Nanobody variants against a Saccharibacteria thioredoxin-like protein

A helical glutamate stood out in the binding site, hydrogen-bonded by four residues of the starting nanobody's CDR2 loop. It belonged to the target, a thioredoxin-like fold domain-containing protein from Candidatus Saccharibacteria. All structures and mutation effects were computed, and none was measured experimentally.

Target sequence: MRVVVVYKQATDYARRVDEFLEDFKRQTGRELETLDPDTREGSGFAQTYDVVEYPTIIAISDDGQIQNQWKGLPLPTLSEVSYYV

Starting nanobody: QVQLVETGGGLVQPGGSLRLSCTASGFPVSKFYMNWVRQAPGKGLEWLSGITPGSFRTSYADSVKGRFTISRDNAKNTLYLQMNSLQPDDTAVYFCARDAPSEHDYFDYDDLYWGQGTQVTVSS

A model of the two together, with the target as the first chain:
Amino acid sequence: MRVVVVYKQATDYARRVDEFLEDFKRQTGRELETLDPDTREGSGFAQTYDVVEYPTIIAISDDGQIQNQWKGLPLPTLSEVSYYV
Amino acid sequence: QVQLVETGGGLVQPGGSLRLSCTASGFPVSKFYMNWVRQAPGKGLEWLSGITPGSFRTSYADSVKGRFTISRDNAKNTLYLQMNSLQPDDTAVYFCARDAPSEHDYFDYDDLYWGQGTQVTVSS
């Protein structure tokens, strides 16, 4: 199971994402993977999973199937996301 | 009373370095998302960098990424901005700013508590 946060720094929503990532690590001890959609890797990932709204948190099974996806603000709860890690 | 006081500005040559300090009173910097913002002469506000309350995440505008580093010292209740490789278009008044308690999810300059600013001038 892979949980990826797709977002870009220096945006009006990014501080909420950064606070969420900090709280997630504090509560669960785990770091979520992040991808910037303006990088080569991030843009490829966003095209593969049709991520067109930011921020997006996406849970993907080991075989590449979407298990859950949260688009835009507000962000989901820590508990909702931690279910997939 | 919430107060932020920036120091460390001044005149520096191109390629030089400065370290700005922002001392907070009335609140612990460790409990809030903290920001650096600048305003160049005749221009609007430009967000530069932010740091999460626990310092786990730092963020930078593309214009300063790799040259500037945000940090904080919770024992001194002080936020820092290390500025390297300074160029003339870095000339501005630099402000630290604290996020207000969150009423909405989006960044808004009107929701911040501001310092007085410190002048940085990069000139030969």
């Amino acid at each position: 199971m892979r949980v990826v946060v797709v977002y870009k720094q220096a945006t009006d929503y990014a501080r909420r994402v950064d606070e969420f990532l900090e709280d997630f690590k504090r509560q669960t001890g785990r770091e979520l993977e992040t991808l910037d959609p303006d990088t080569r890797e991030g843009s490829g990932f966003a095209q593969t999973y049709d991520v067109v709204e930011y921020p997006t948190i996406i849970a993907i099974s080991d075989d590449g199937q979407i298990q859950n996806q949260w688009k835009g603000l507000p962000l989901p709860t820590l508990s909702e996301v931690s279910y997939y890690v | 009373q919430v107060q932020l006081v920036e120091t460390g500005g001044g005149l520096v040559q191109p390629g030089g370095s400065l370290r700005l300090s922002c001392t907070a009173s009335g609140f612990p910097v460790s409990k809030f998302y903290m920001n650096w913002v600048r305003q160049a002469p005749g221009k609007g506000l430009e967000w530069l960098s932010g740091i999460t309350p626990g310092s786990f995440r730092t963020s930078y505008a593309d214009s300063v990424k790799g040259r500037f580093t945000i940090s904080r010292d919770n024992a001194k209740n002080t936020l820092y901005l290390q500025m390297n490789s300074l160029q003339p278009d870095d000339t501005a008044v630099y402000f630290c700013a604290r996020d207000a308690p969150s009423e909405h999810d989006y960044f808004d300059y009107d929701d911040l508590y501001w310092g007085q600013g410190t002048q940085v001038t990069v000139s030969s």

Numbering ran sequentially along each chain, without an antibody scheme. Each candidate was made from the current lead, the best design so far, and compared with it.

The first candidate carried H104D in CDR3, where histidine had made backbone hydrogen bonds with target Arg15 and Arg16. Predicted affinity increased, and this became the current lead. Asp104 itself hardly reached either arginine, but binder Asp99 gained a salt bridge to Arg16, while binder Asp105 and Phe107 gained contacts with Arg15. The benefit probably came through these neighbours.

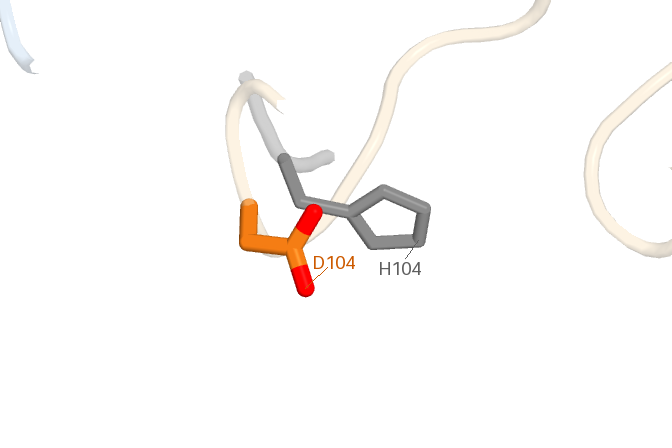
H104D, with the old side chain gray and the new one orange; target residues, otherwise blue, are too distant to be drawn. These views use one predicted model apiece and draw its polar contacts as dashes; the discussion ignores those that don't recur across predictions.

R57K/D105N changed two loops. In CDR2, Arg57 had formed a salt bridge with target Asp18, hydrogen-bonded to Tyr7 and rested against Leu21. In CDR3, Asp105 had paired with target Arg16 and contacted Arg15 and Leu73. The predicted effect was strongly negative. No reliable pose emerged. Lysine lacks arginine's broad hydrogen-bonding group and asparagine lacks a charge, so either could have been responsible.

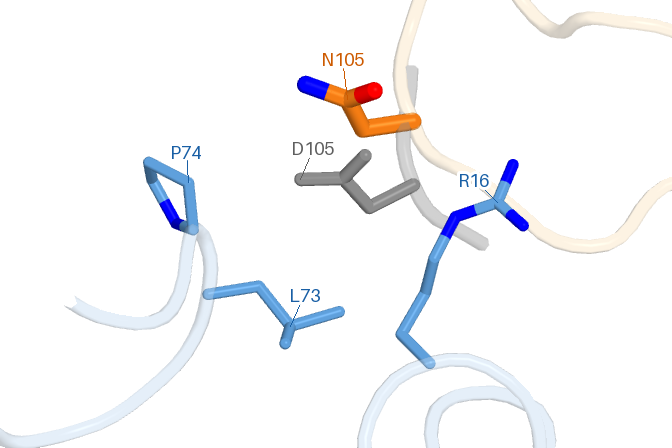
D105N overlaid on the lead's pose, with target Arg16, Leu73 and Pro74.

G54K replaced a CDR2 glycine whose backbone bonded to the helical glutamate, target Glu22. By the model, this candidate was far less likely to bind. Its placement was uncertain, but the turn around Glu22 may need a backbone shape that glycine adopts more easily.

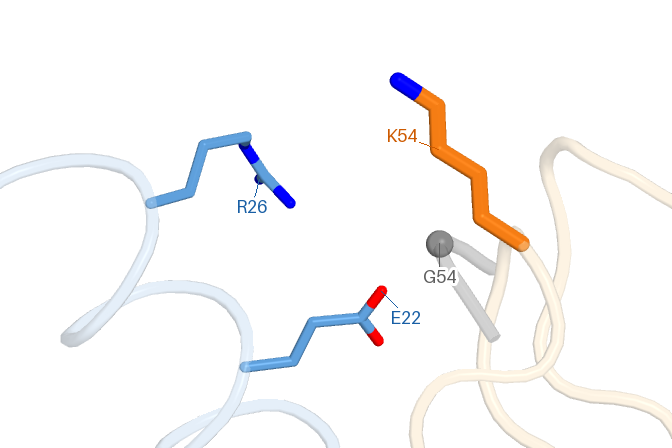
G54K with target Glu22 and Arg26.

T52S removed a methyl group from a CDR2 threonine that had nestled among target Asp18, Glu19 and Glu22, hydrogen-bonding to the last. It was predicted to weaken binding greatly, and no dependable geometry resulted. Since serine keeps the hydroxyl, threonine's branched shape probably mattered too.

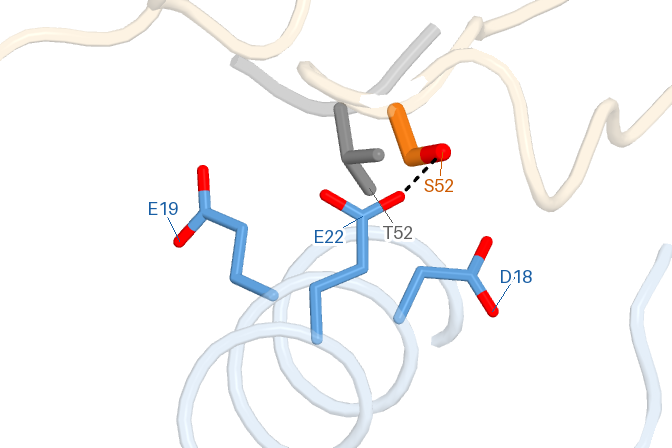
T52S with target Asp18, Glu19 and Glu22.

S102R/Y106V altered CDR3, where Ser102 had grazed target Arg15 and Arg16, and Tyr106 had lain against target Asp12, Tyr13 and Leu73. Predicted affinity decreased. Arg102 formed salt bridges with target Glu19 and Asp23, though near the like-charged Arg26. Val106 retained only Asp12, and binder Asp105 lost its hold on target Arg16, which gained a backbone bond with binder Pro101. The losses may have outweighed the gains, but the two mutations' effects could not be separated.

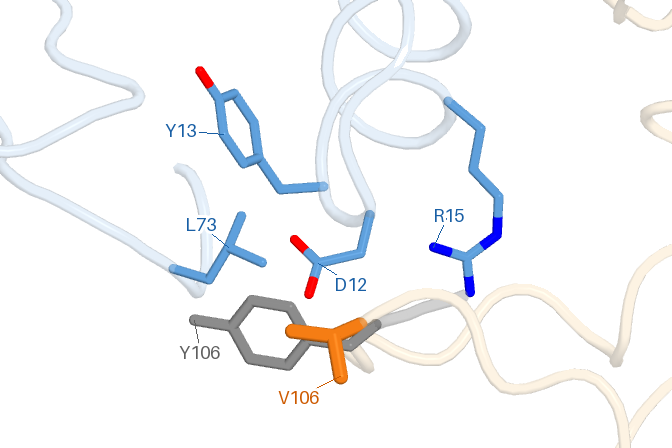
Y106V with target Asp12, Tyr13, Arg15 and Leu73.

Y106H changed only the tyrosine that covered target Asp12, Tyr13 and Leu73. The mutation was predicted to be deleterious. Histidine hydrogen-bonded to Asp12 but, like valine, lost Tyr13 and Leu73, suggesting that a polar bond could not replace the larger ring's hydrophobic coverage.

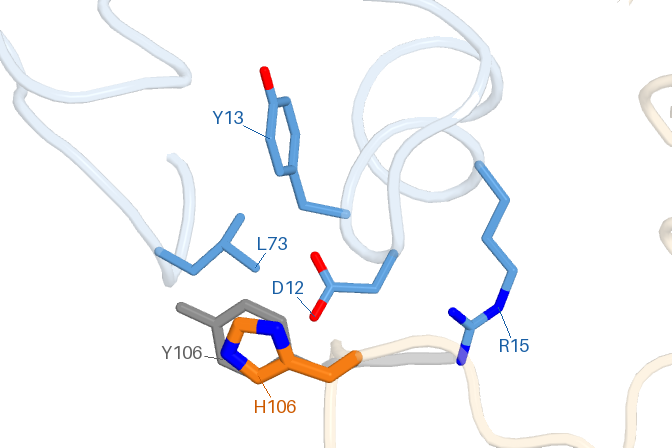
Y106H with target Asp12, Tyr13, Arg15 and Leu73.

T52N put an amide in place of the threonine beside target Asp18, Glu19 and Glu22. Predicted affinity fell sharply. The complex could not be modelled with confidence; asparagine may have fitted poorly so close to the helix, despite its ability to donate hydrogen bonds.

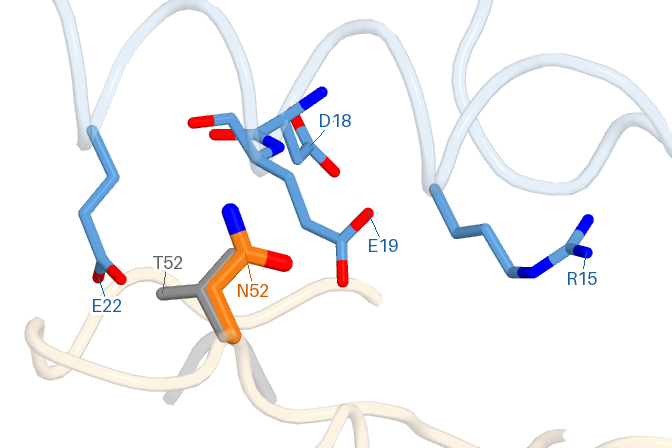
T52N overlaid on the lead's pose, with target Arg15, Asp18, Glu19 and Glu22.

F56G removed a CDR2 ring that had leaned on target Glu22 and Lys25 while its backbone bonded to Glu22. This made the nanobody much less likely to bind, by the model, and left its position unclear. Lost packing and a more flexible loop were both plausible causes.

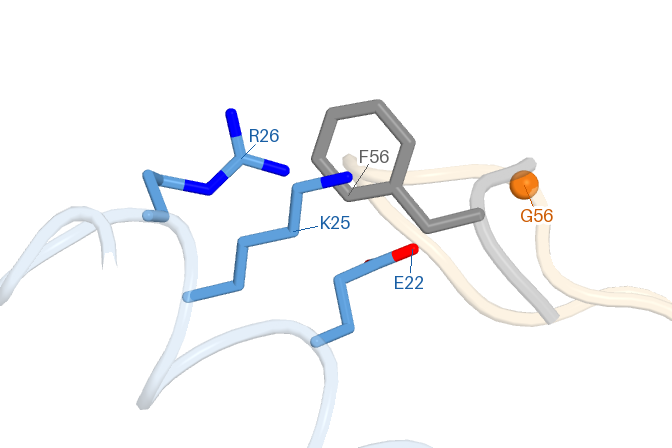
F56G overlaid on the lead's pose, with target Glu22, Lys25 and Arg26.

Y33W enlarged the CDR1 aromatic residue that had rested on target Arg15 and Glu19. The predicted effect was large and negative. There was no trustworthy pose, but the indole may have been the wrong shape for the space.

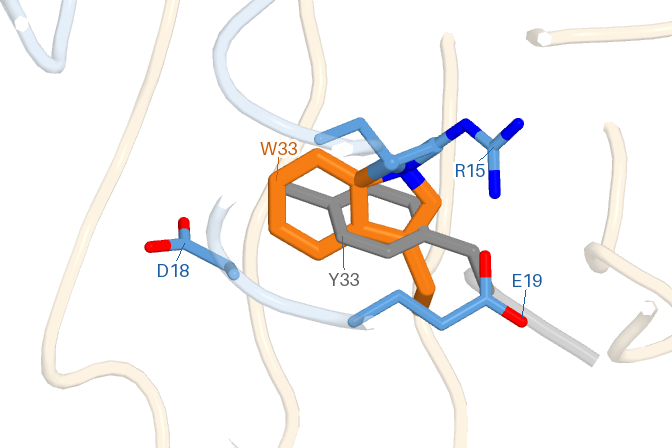
Y33W with target Arg15, Asp18 and Glu19.

F107Y added a hydroxyl to a CDR3 residue that had touched target Asp12 and Arg15 and shared a backbone-to-backbone hydrogen bond with Asp12. It was predicted to be highly deleterious. The new contacts could not be established; perhaps the hydroxyl lacked room or a polar partner.

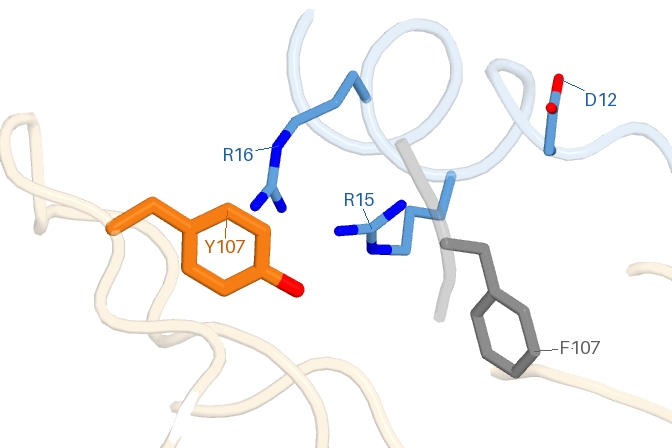
F107Y overlaid on the lead's pose, with target Asp12, Arg15 and Arg16.

T52R introduced a positive charge where threonine had met target Asp18, Glu19 and Glu22. Binding was predicted to weaken severely, with no convincing pose. Together with the serine and asparagine results, this suggested that fit mattered more here than complementary charge.

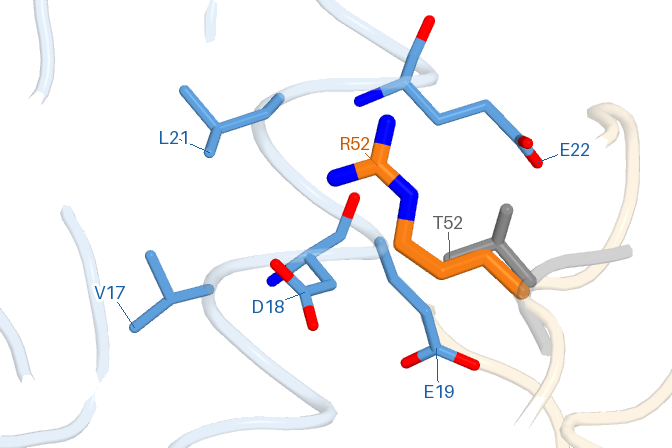
T52R overlaid on the lead's pose, with target Val17, Asp18, Glu19, Leu21 and Glu22.

Y33I exchanged the ring against target Arg15 and Glu19 for a branched aliphatic side chain. Predicted affinity dropped steeply, and the arrangement was unresolved. As with tryptophan, hydrophobic bulk seemed a poor substitute for tyrosine's particular shape.

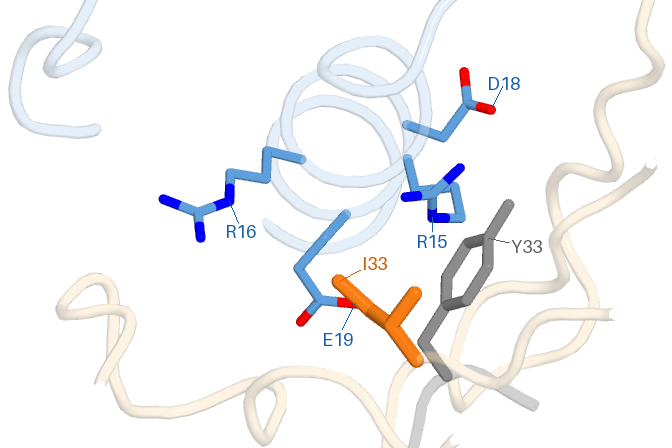
Y33I with target Arg15, Arg16, Asp18 and Glu19.

V29L/P53R changed a CDR1 valine with no lasting target contact and a CDR2 proline that had only brushed target Glu19 and Glu22. The pair was predicted to strengthen binding and joined H104D in the current lead. Arg53 made salt bridges with target Glu19 and Asp23 and backbone hydrogen bonds with Glu19 and Glu22, despite the nearby Arg26. Binder Ser59 gained a bond to the backbone of target Ala10, while binder Asp105 lost its salt bridge to target Arg16. Arg53 offered the likelier explanation, since Leu29 made no persistent contact, but neither mutation was tested alone.

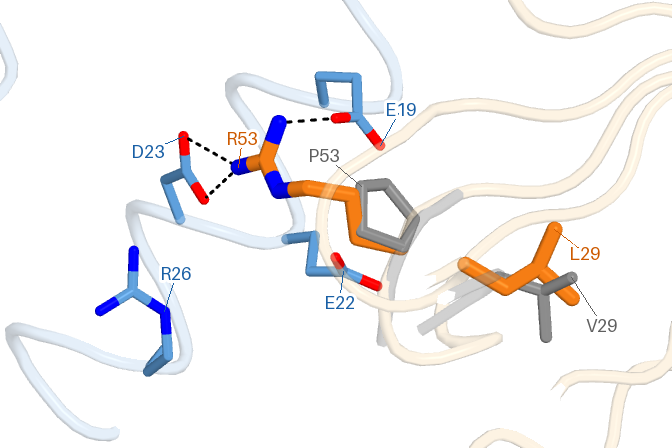
V29L/P53R with target Glu19, Glu22, Asp23 and Arg26.

D104H restored the original histidine where aspartate had by now formed backbone hydrogen bonds with target Arg15 and Arg16. The predicted effect was positive, and the candidate became the current lead. His104 kept only the Arg15 bond and binder Asp99 lost its packing on that arginine, but binder Pro101 settled against target Arg15, Arg16 and Glu19. The preference at position 104 had thus reversed, possibly because V29L/P53R changed how CDR3 sat.

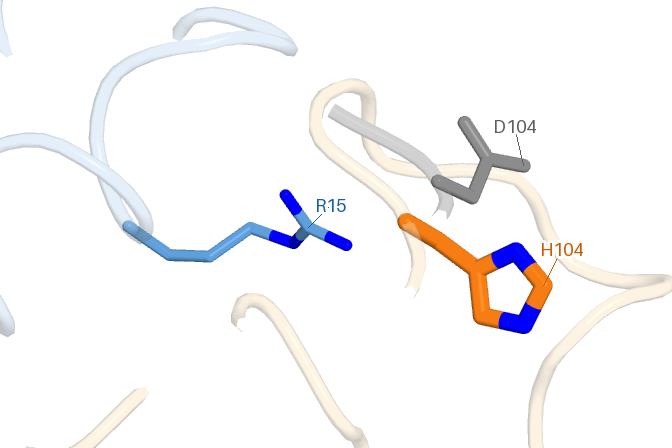
D104H with target Arg15.

G54R/R57E replaced the glycine bonded to target Glu22 and the arginine that engaged target Tyr7, Asp18 and Leu21. By the model, binding became far less likely, and no pose was credible. Glutamate could have repelled Asp18, and arginine, like lysine before it, could have strained the glycine turn.

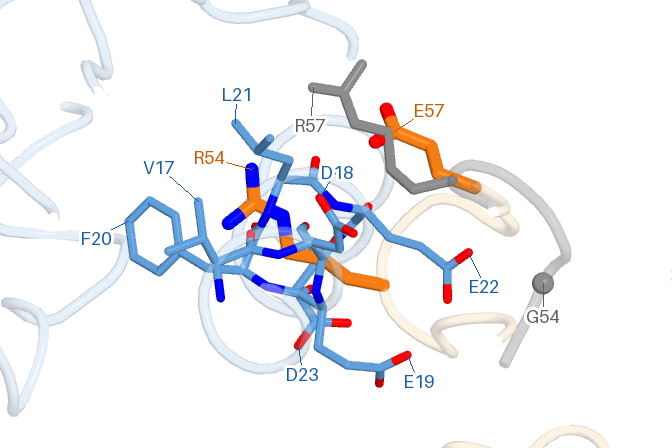
G54R/R57E overlaid on the lead's pose, with target Val17 through Asp23.

Y33D/D99E changed the tyrosine against target Arg15 and Glu19 and lengthened the CDR3 aspartate paired with Arg15. The combination was predicted to be strongly deleterious and gave no reliable structure. Loss of the ring, repulsion from Glu19 or a displaced salt bridge might each have contributed.

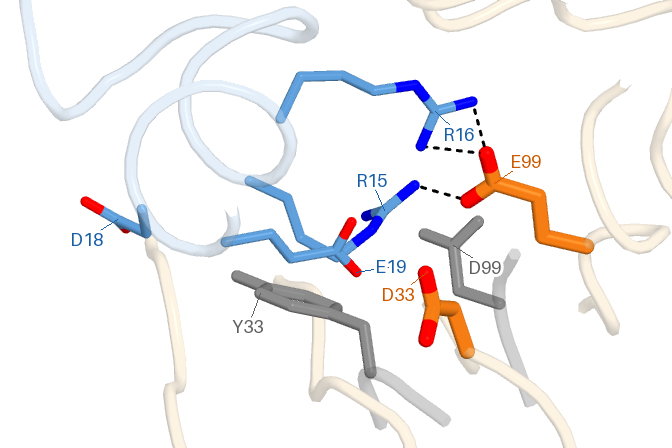
Y33D/D99E with target Arg15, Arg16, Asp18 and Glu19.

The best design overall was the D104H candidate, which differed from the start only by V29L/P53R. Its interface was modelled confidently, and it was predicted to be far more likely to bind than the start.

Final nanobody: QVQLVETGGGLVQPGGSLRLSCTASGFPLSKFYMNWVRQAPGKGLEWLSGITRGSFRTSYADSVKGRFTISRDNAKNTLYLQMNSLQPDDTAVYFCARDAPSEHDYFDYDDLYWGQGTQVTVSS

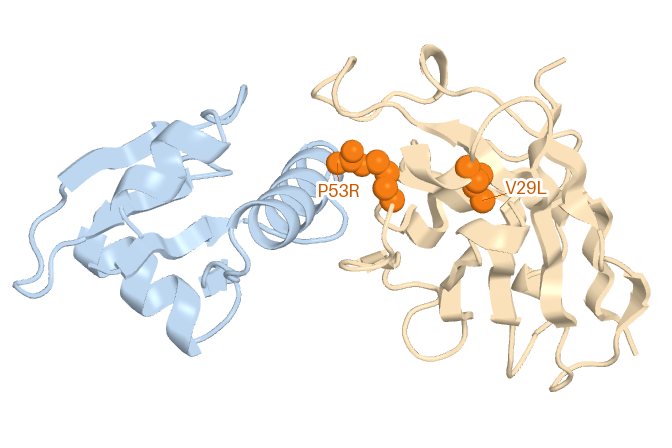
The final complex, with the target pale blue, the binder pale orange and side chains that differ from the start as orange spheres.

The predictions favored a binder whose CDR2 closely fitted the target's acidic helix: a small, branched Thr52, a glycine at 54 and an aromatic Phe56, with the loop backbone bonding to target Glu22. Arginines suited binder position 57, facing target Asp18, and position 53 (tested only with Leu29), facing target Glu19 and Asp23. Around the target's basic Arg15 and Arg16, the favored design used acidic Asp99 and Asp105, with packing from Tyr33 and Pro101, while the choice at 104 depended on context. Binder Tyr106 and Phe107 supplied rings against target Asp12, with Tyr106 also covering Tyr13 and Leu73.

The predictions argued against long basic side chains at binder positions 52 and 54, smaller residues at 56 and 106 and, on the evidence of paired mutations only, changes to the salt-bridging residues. Even conservative mutations such as T52S, Y33W and F107Y were best avoided, suggesting that this surface required matching shape as well as matching charge.